# Editing a nanobody against a RelE family toxin

The target is a bacterial RelE family protein, the toxin component of a toxin-antitoxin system.

Target sequence: MKYICSTKKGVGTMKIEYKKKAVKYINSCDKSTKRRLKDSIEKLPLGDVKKLTGYECEYRLRIGNLRVLFTFENDIITINEIRPRGKAYKRL

Starting nanobody (VHH) sequence: EVQLVESGGGLVQPGRSLTLSCAASGFTFIDFTMGWYRQAPGKQRELVAAINQDSIFDADSVKGRFTISRDNAKNSIYLQMNSLRPEDTALYYCAAQNQKGGDDYWGQGTQVTVSS

Here is the predicted structure of the unmutated complex.
Amino acid sequence: MKYICSTKKGVGTMKIEYKKKAVKYINSCDKSTKRRLKDSIEKLPLGDVKKLTGYECEYRLRIGNLRVLFTFENDIITINEIRPRGKAYKRL
Amino acid sequence: EVQLVESGGGLVQPGRSLTLSCAASGFTFIDFTMGWYRQAPGKQRELVAAINQDSIFDADSVKGRFTISRDNAKNSIYLQMNSLRPEDTALYYCAAQNQKGGDDYWGQGTQVTVSS
């Protein structure tokens, strides 16, 4: 079951859901970083997006030194995790 | 100055096809993610399809019927719309955003009307 802490509209009517891990990371960021994340995420799938190798619906949005891991499926963008480039763990 | 100019809209019968074009200028085209969005009267604008250099994103409502494509030599994107339905009636907008961030840009839209 996905944790949906908040739902925000992207560019147009795309629905954006955040997993708990992503919300926790965003809440730990300073104001300017929160604003950069919000602005870039809300414009998905526009932006610096690459498909993750070996995954059908998994993508990475790059915002400076941060990577936003997300899935796009069934007209929903799910923000799974946000991590610094080269230092992030995939942990529950 | 960034400019996005849509064309190809019109009135068509259900089941028919249309091709929309969006010509872009004023930026380095390959650095942008491009997309088609649509807005029907009284509804919110929604993603139809988006494309960058390695990925295509399609809304579920148009999968299998609409195909986005990109021609870097002509600084253009296209939307091939097949099997059109009355619910596809909307103003279709071309959109662009630099992959390095910044403002998004929007065209003025081209009307597609699907009616008997």

The site on the toxin includes the stretch from Lys43 to Lys51, where a loop of Pro45, Leu46, Gly47 and Asp48 links a helix to a strand. It also takes in Val11 through Met14, the aromatic residues Tyr59, Phe70 and Phe72, and a loop carrying Asn74 and Asp75.

All structures and binding outcomes here are computed predictions, and none has been measured in an assay. Residues are numbered sequentially along each chain, without an antibody numbering scheme. Each mutant is made from and compared with the current lead, the best design so far, which at first is the starting nanobody.

## Mutant 1: p.Thr33Ile and p.Ser55Phe

When you put p.Thr33Ile and p.Ser55Phe into the binder, predicted affinity for the toxin falls. Small hydroxyl side chains in CDR1 and CDR2 become larger and hydrophobic. Neither the starting nanobody nor this mutant docks reliably, so there are no trustworthy contacts to compare.

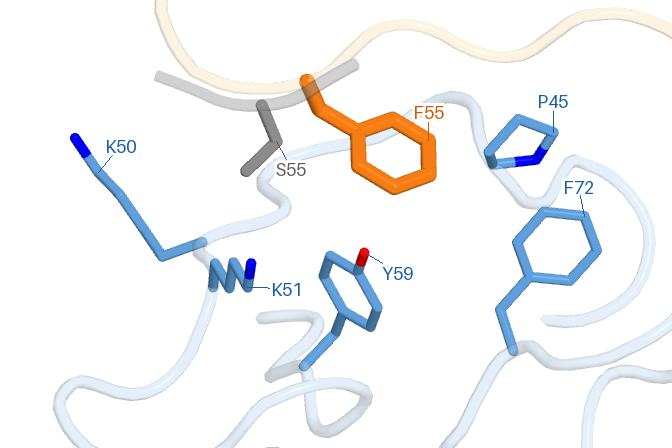
The p.Ser55Phe edit, with the old side chain in gray, the new one in orange, and toxin residues including Lys50, Tyr59 and Phe72 in blue. Dashes in these pictures mark polar contacts in a single prediction; only those that persist from model to model count as bonds in the text.

## Mutant 2: p.Phe57Ala

Predicted binding by the p.Phe57Ala mutant trails that of the current lead. This CDR2 position loses its aromatic ring and keeps only a methyl group. With the pose uncertain before and after, we cannot say what the ring was touching.

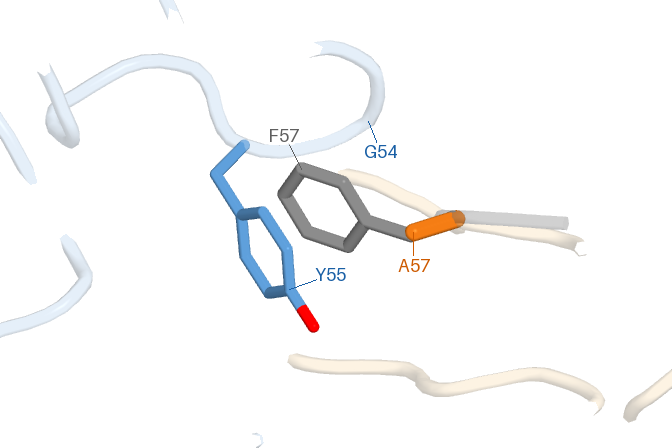
The p.Phe57Ala edit with toxin Gly54 and Tyr55, the old binder superposed on the new pose.

## Mutant 3: p.Asp54Trp

Set against the current lead, p.Asp54Trp is predicted to bind worse. A short acidic side chain in CDR2 becomes a bulky indole, and the extra nonpolar surface does not give the binder a defined position.

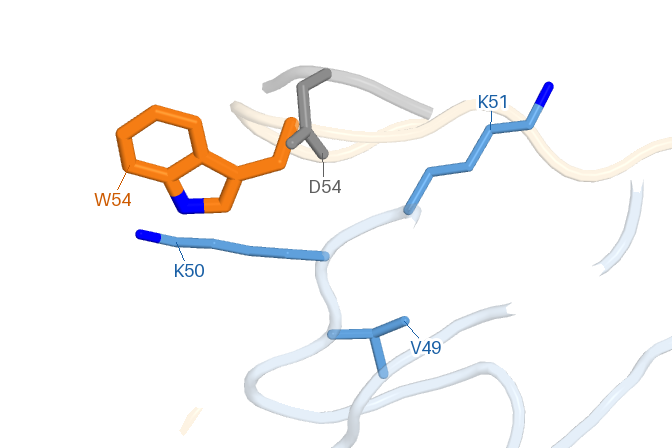
The p.Asp54Trp edit with toxin Val49, Lys50 and Lys51.

## Mutant 4: p.Thr33Gln

In the prediction, p.Thr33Gln appears to impair binding. Glutamine keeps this CDR1 position polar but is longer and more flexible than threonine. The docking remains too uncertain to supply a reason.

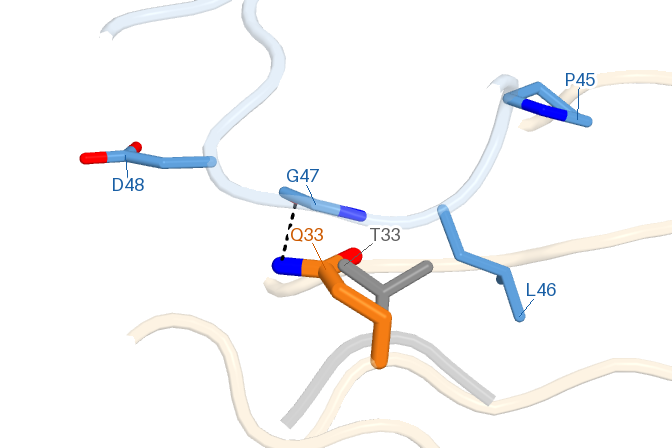
The p.Thr33Gln edit with the toxin loop from Pro45 to Asp48.

## Mutant 5: p.Phe57Leu

When you introduce p.Phe57Leu, computed affinity drops. Leucine preserves hydrophobic character in CDR2 while exchanging a flat ring for a branched chain. Neither version has a dependable pose.

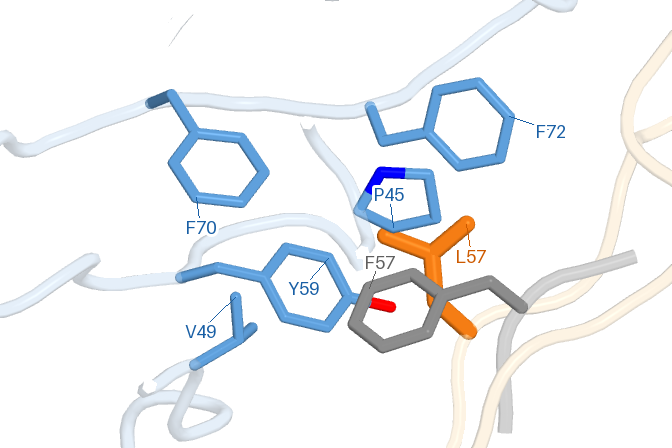
The p.Phe57Leu edit with toxin Pro45, Val49, Tyr59, Phe70 and Phe72.

## Mutant 6: p.Phe57His

Modelled binding by the p.Phe57His mutant falls short of the current lead's. Histidine offers a smaller, polar ring at the same CDR2 position, and the binder's placement stays unresolved.

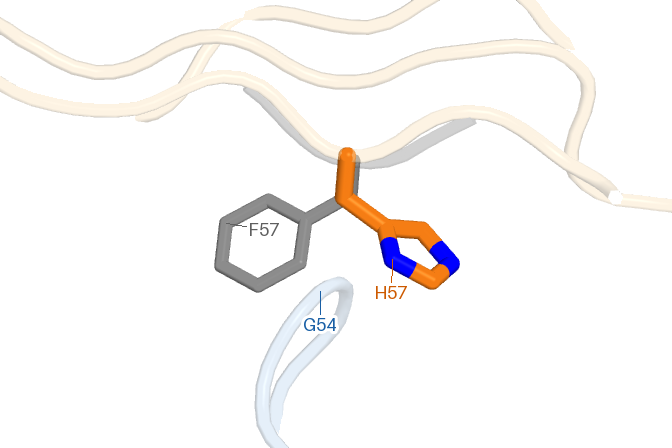
The p.Phe57His edit with toxin Gly54, the old binder superposed on the new pose.

## Mutant 7: p.Ala59Tyr

Compared with the current lead, p.Ala59Tyr comes out worse in predicted binding. A methyl group at the end of CDR2 becomes a large phenol. No credible interface emerges to show whether that bulk is the problem.

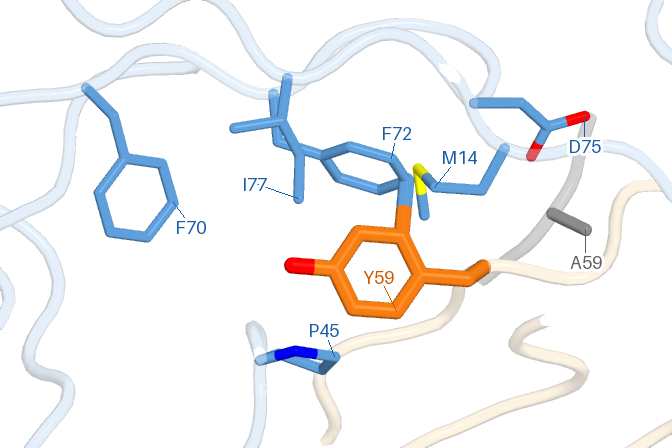
The p.Ala59Tyr edit with toxin residues including Met14, Phe72 and Asp75.

## Mutant 8: p.Asp54Gly and p.Ser55Ala

Together, p.Asp54Gly and p.Ser55Ala appear to weaken modelled binding. They strip a charge and a hydroxyl from CDR2, and glycine may loosen the loop. Without a settled pose, that remains conjecture.

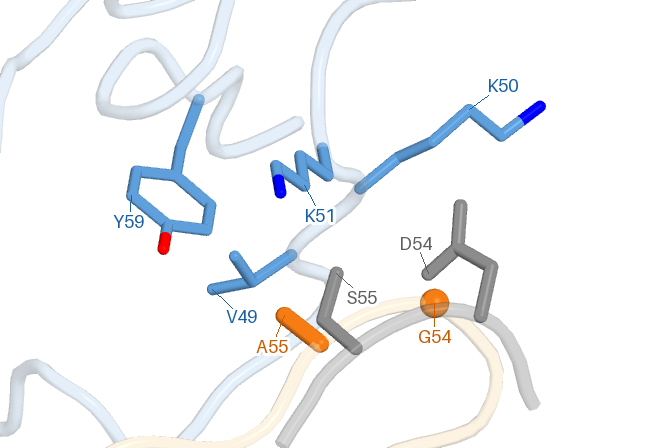
The p.Asp54Gly and p.Ser55Ala edits with toxin Val49, Lys50, Lys51 and Tyr59.

## Mutant 9: p.Ala50Phe and p.Gln99His

When you combine p.Ala50Phe with p.Gln99His, expected affinity falls. CDR2 gains a phenyl ring, and an amide in CDR3 becomes an imidazole. The complex is still poorly defined, and the loss cannot be assigned to either edit.

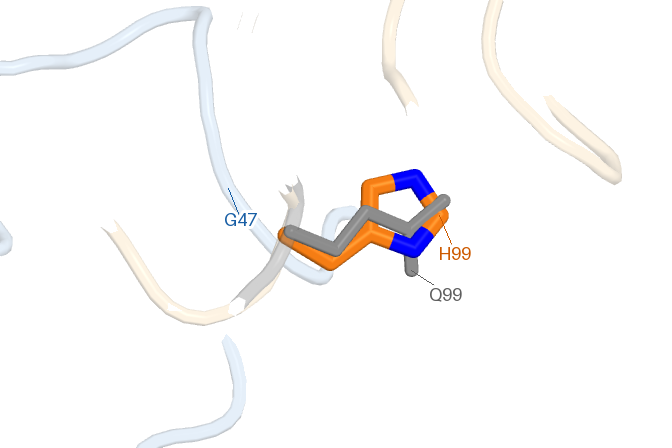
The p.Gln99His edit with toxin Gly47, the old binder superposed on the new pose.

## Mutant 10: p.Phe57Met

Predicted binding by the p.Phe57Met mutant resembles that of the current lead. Flexible, nonpolar methionine may be a passable substitute for the CDR2 ring, though there is no reliable pose to check this against. The edit is not kept.

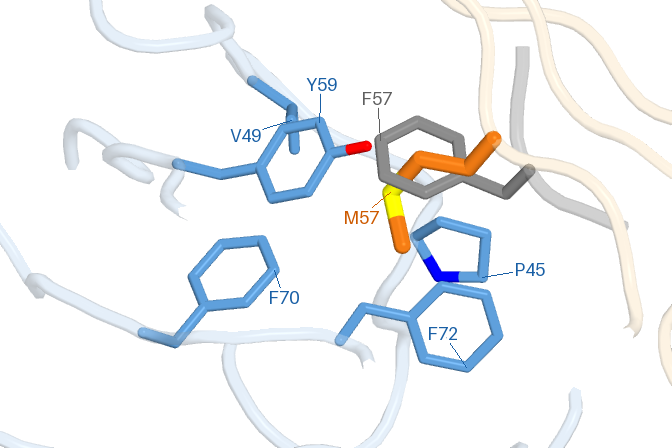
The p.Phe57Met edit with toxin Pro45, Val49, Tyr59, Phe70 and Phe72.

## Mutant 11: p.Phe57Tyr

Relative to the current lead, p.Phe57Tyr is computed to bind worse. It adds only a hydroxyl to the CDR2 ring, and the uncertain docking leaves the cost unexplained. The starting nanobody remains the current lead.

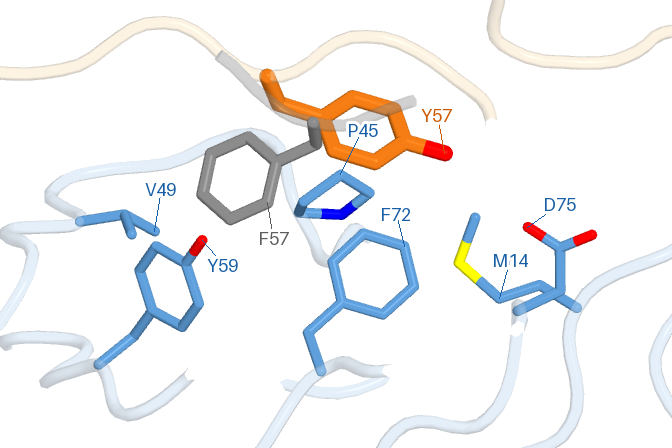
The p.Phe57Tyr edit with toxin residues including Pro45, Tyr59 and Phe72.

## Mutant 12: p.Gln99His and p.Asp104Leu

The pair p.Gln99His and p.Asp104Leu appears to improve predicted binding greatly. The previously unsettled binder now takes a defined pose, with both CDR3 residues at the interface. His99 rests against toxin Asp48, and Leu104 packs against toxin Val11 and Leu46.

Leucine plausibly suits that nonpolar patch, where an aspartate would have to shed water with no compensating partner. Histidine is also a reasonable neighbour for a carboxylate. It did not rescue mutant 9, but there it came with p.Ala50Phe, so neither edit here can take sole credit. Both are carried forward.

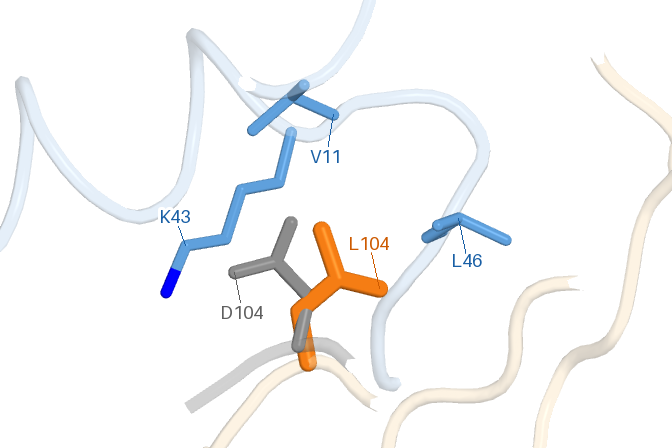
The p.Asp104Leu edit with toxin Val11, Lys43 and Leu46.

## Mutant 13: p.Gly35Asn

When you put p.Gly35Asn into the binder, predicted affinity falls steeply. Gly35 in CDR1 only grazes toxin Leu46, yet with asparagine there the defined pose is lost. The likely reading is that glycine leaves room for the toxin's leucine. Gly35 stays.

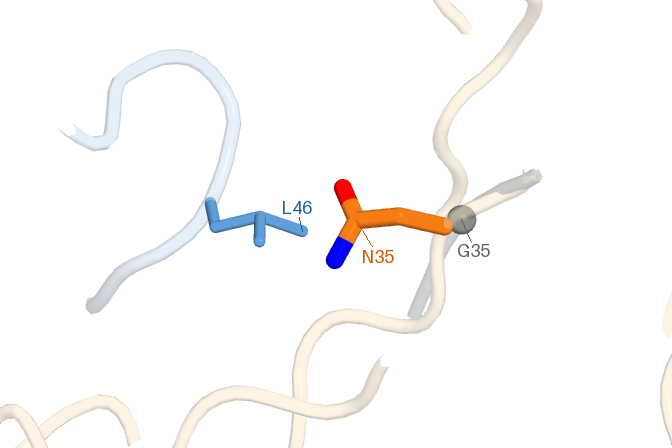
The p.Gly35Asn edit with toxin Leu46, the mutant superposed on the earlier design's pose.

## Mutant 14: p.Thr33Ser

Computed binding by the p.Thr33Ser mutant surpasses that of the current lead. Like threonine, serine at this CDR1 position lies against toxin Leu46 and hydrogen bonds to the backbone of toxin Gly47. Elsewhere, the backbone of binder Gly102 gains a hydrogen bond to toxin Lys43.

Dropping the methyl while keeping the hydroxyl may let the binder seat more comfortably on the loop. A preference for small size would also fit the glutamine and isoleucine results, although both came before a defined pose and isoleucine came with another edit. Ser33 is kept.

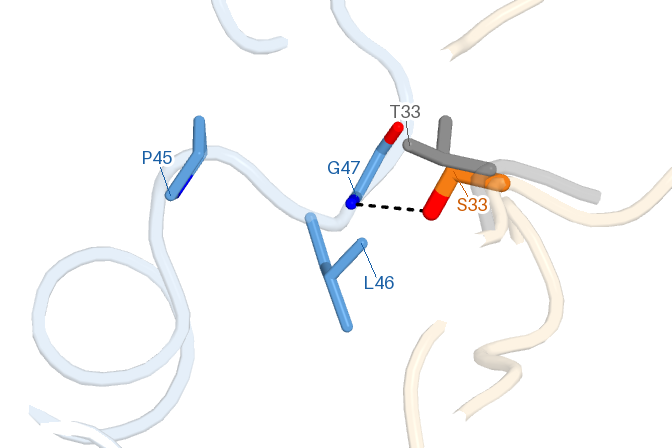
The p.Thr33Ser edit with toxin Pro45, Leu46 and Gly47.

## Mutant 15: p.Ala50Pro and p.Asp103Asn

Against the current lead, p.Ala50Pro with p.Asp103Asn is predicted to bind far worse. Beforehand, Ala50 in CDR2 brushes toxin Pro45 and Leu46, and Asp103 in CDR3 makes marginal contact with toxin Lys43. Afterwards, the binder cannot be placed reliably.

Proline may distort the strand leading into CDR2, or neutralising Asp103 may remove an attraction to the lysine. This mutant cannot separate the two, and both edits are dropped.

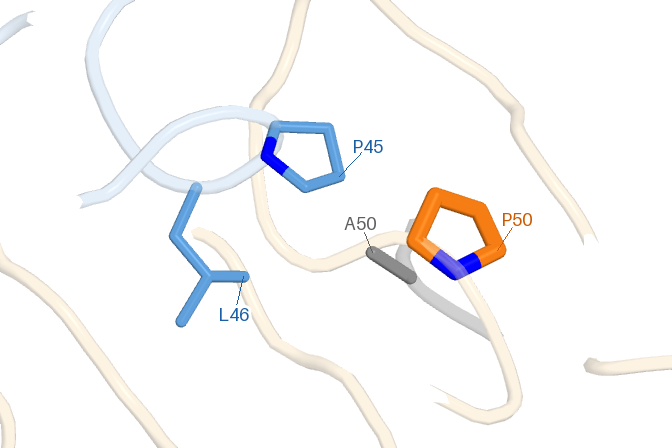
The p.Ala50Pro edit with toxin Pro45 and Leu46, the mutant superposed on the earlier design's pose.

## Mutant 16: p.Gln97Val

In the model, p.Gln97Val appears to improve binding. Glutamine at this CDR3 position leans on toxin Lys43, whereas valine packs against toxin Leu46 and Gly47. The binder's framework Leu47 also picks up contact with toxin Phe72. A compact nonpolar side chain probably complements the toxin's leucine better than a long amide does. Val97 joins the current lead.

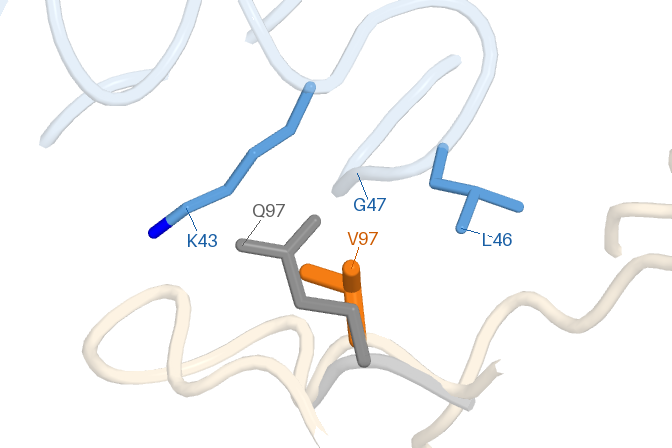
The p.Gln97Val edit with toxin Lys43, Leu46 and Gly47.

## Mutant 17: p.Gln53Asp and p.Phe57Leu

When you put p.Gln53Asp and p.Phe57Leu into CDR2, predicted affinity roughly holds. Position 53 makes no persistent contact in either form, and Leu57 meets toxin Pro45, Tyr59 and Phe72 as phenylalanine does.

Binder Ala50, Asn52 and Ser55 gain packing against toxin Pro45, Val49 and Lys50, respectively. Meanwhile, binder Leu47 loses toxin Phe72, and binder Val97 loses toxin Gly47, so the shifts may cancel. Leucine was unfavorable in mutant 5, which suggests its effect depends on the surrounding sequence. Neither edit is kept.

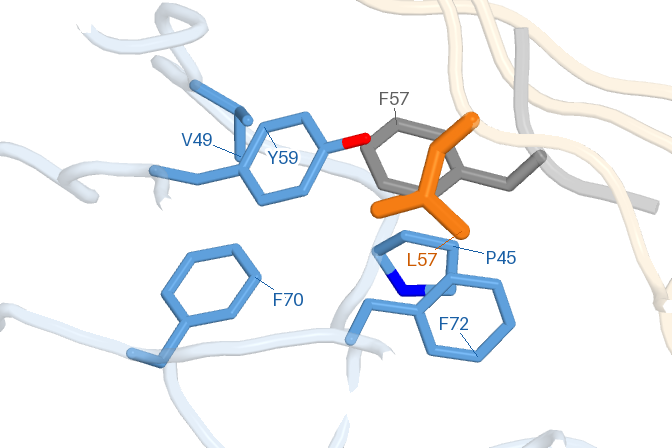
The p.Phe57Leu edit with toxin Pro45, Val49, Tyr59, Phe70 and Phe72.

## Mutant 18: p.Asp58Tyr

Predicted binding by the p.Asp58Tyr mutant exceeds that of the current lead. Both side chains at this CDR2 position only skim toxin Phe72 and Asp75, so direct contacts do not explain the gain. Binder Phe57 adds packing against toxin Val49, while binder Leu47 loses its packing against toxin Phe72. Removing a negative charge near toxin Asp75 is one possible benefit. Tyr58 is carried forward.

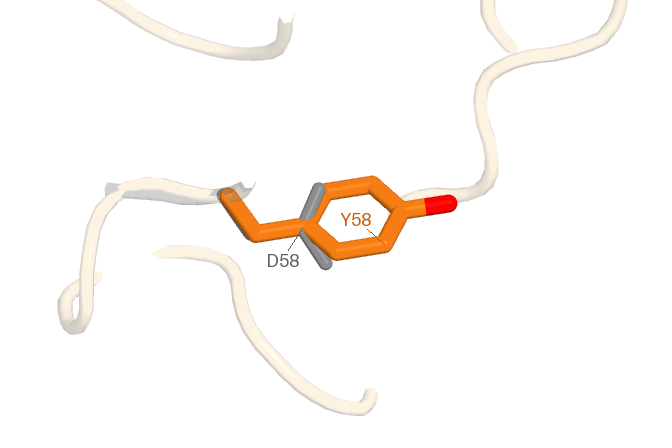
The p.Asp58Tyr edit, with no toxin residue near enough to be drawn.

## Mutant 19: p.Gly35Trp

The p.Gly35Trp edit appears to impair modelled binding severely. Glycine's light contact with toxin Leu46 gives way to a complex with no dependable pose. Both a polar amide and a large aromatic are costly at this CDR1 position, which points to a lack of space. The edit is discarded.

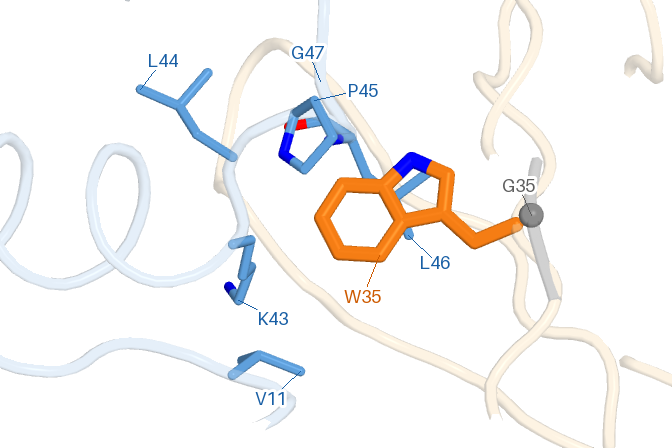
The p.Gly35Trp edit with toxin Val11 and Lys43 through Gly47, the mutant superposed on the earlier design's pose.

## The final design and what this toxin wants

The best design is mutant 18, carrying p.Thr33Ser, p.Asp58Tyr, p.Gln97Val, p.Gln99His and p.Asp104Leu. It is predicted to bind far better than the starting nanobody, through a confidently modelled interface.

Final sequence: EVQLVESGGGLVQPGRSLTLSCAASGFTFIDFSMGWYRQAPGKQRELVAAINQDSIFYADSVKGRFTISRDNAKNSIYLQMNSLRPEDTALYYCAAVNHKGGDLYWGQGTQVTVSS

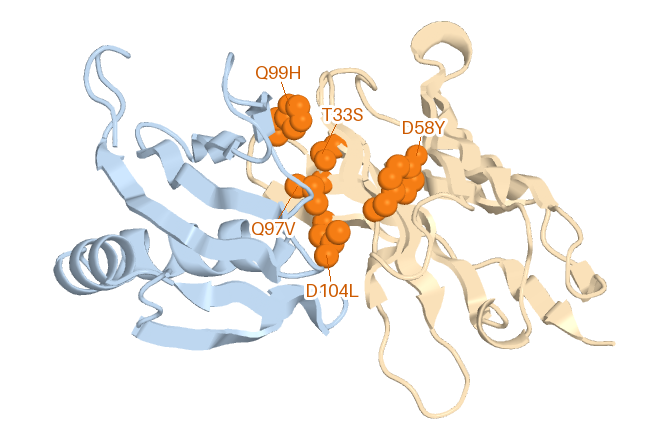
The whole final complex, with the toxin in pale blue, the binder in pale orange, and side chains that differ from the start as orange spheres.

The predictions favor a binder that surrounds toxin Val11 and Leu46 with nonpolar surface. Aliphatic Val97 and Leu104 supply it, together with the framework aromatics Tyr37 and Trp106. Polar groups complete the fit: a small hydroxyl side chain at binder position 33 bonds to the toxin's Gly47 backbone, His99 sits against toxin Asp48, and the Gly102 backbone bonds to toxin Lys43.

In CDR2, the predictions favor a sizeable hydrophobic residue at position 57, facing toxin Pro45, Val49, Tyr59 and Phe72. No replacement tried there beats phenylalanine. Binder Asp54 and Ser55 lie against toxin Lys50 and Tyr59, respectively, and tyrosine is preferred to aspartate at position 58.

The framework extends the interface, with Arg45 pairing backbone to backbone with toxin Thr13 and Leu47 covering toxin Met14 and Pro45. Binder Asp60 hydrogen bonds through its backbone to toxin Asp75 but also brings like charges together, a possible liability that no mutant tests.

The predictions argue most clearly against adding a side chain at binder Gly35, and against combining proline at position 50 with loss of the charge at 103. All of these positions make only faint contact with the toxin, so a lightly touching residue should not be assumed free to change.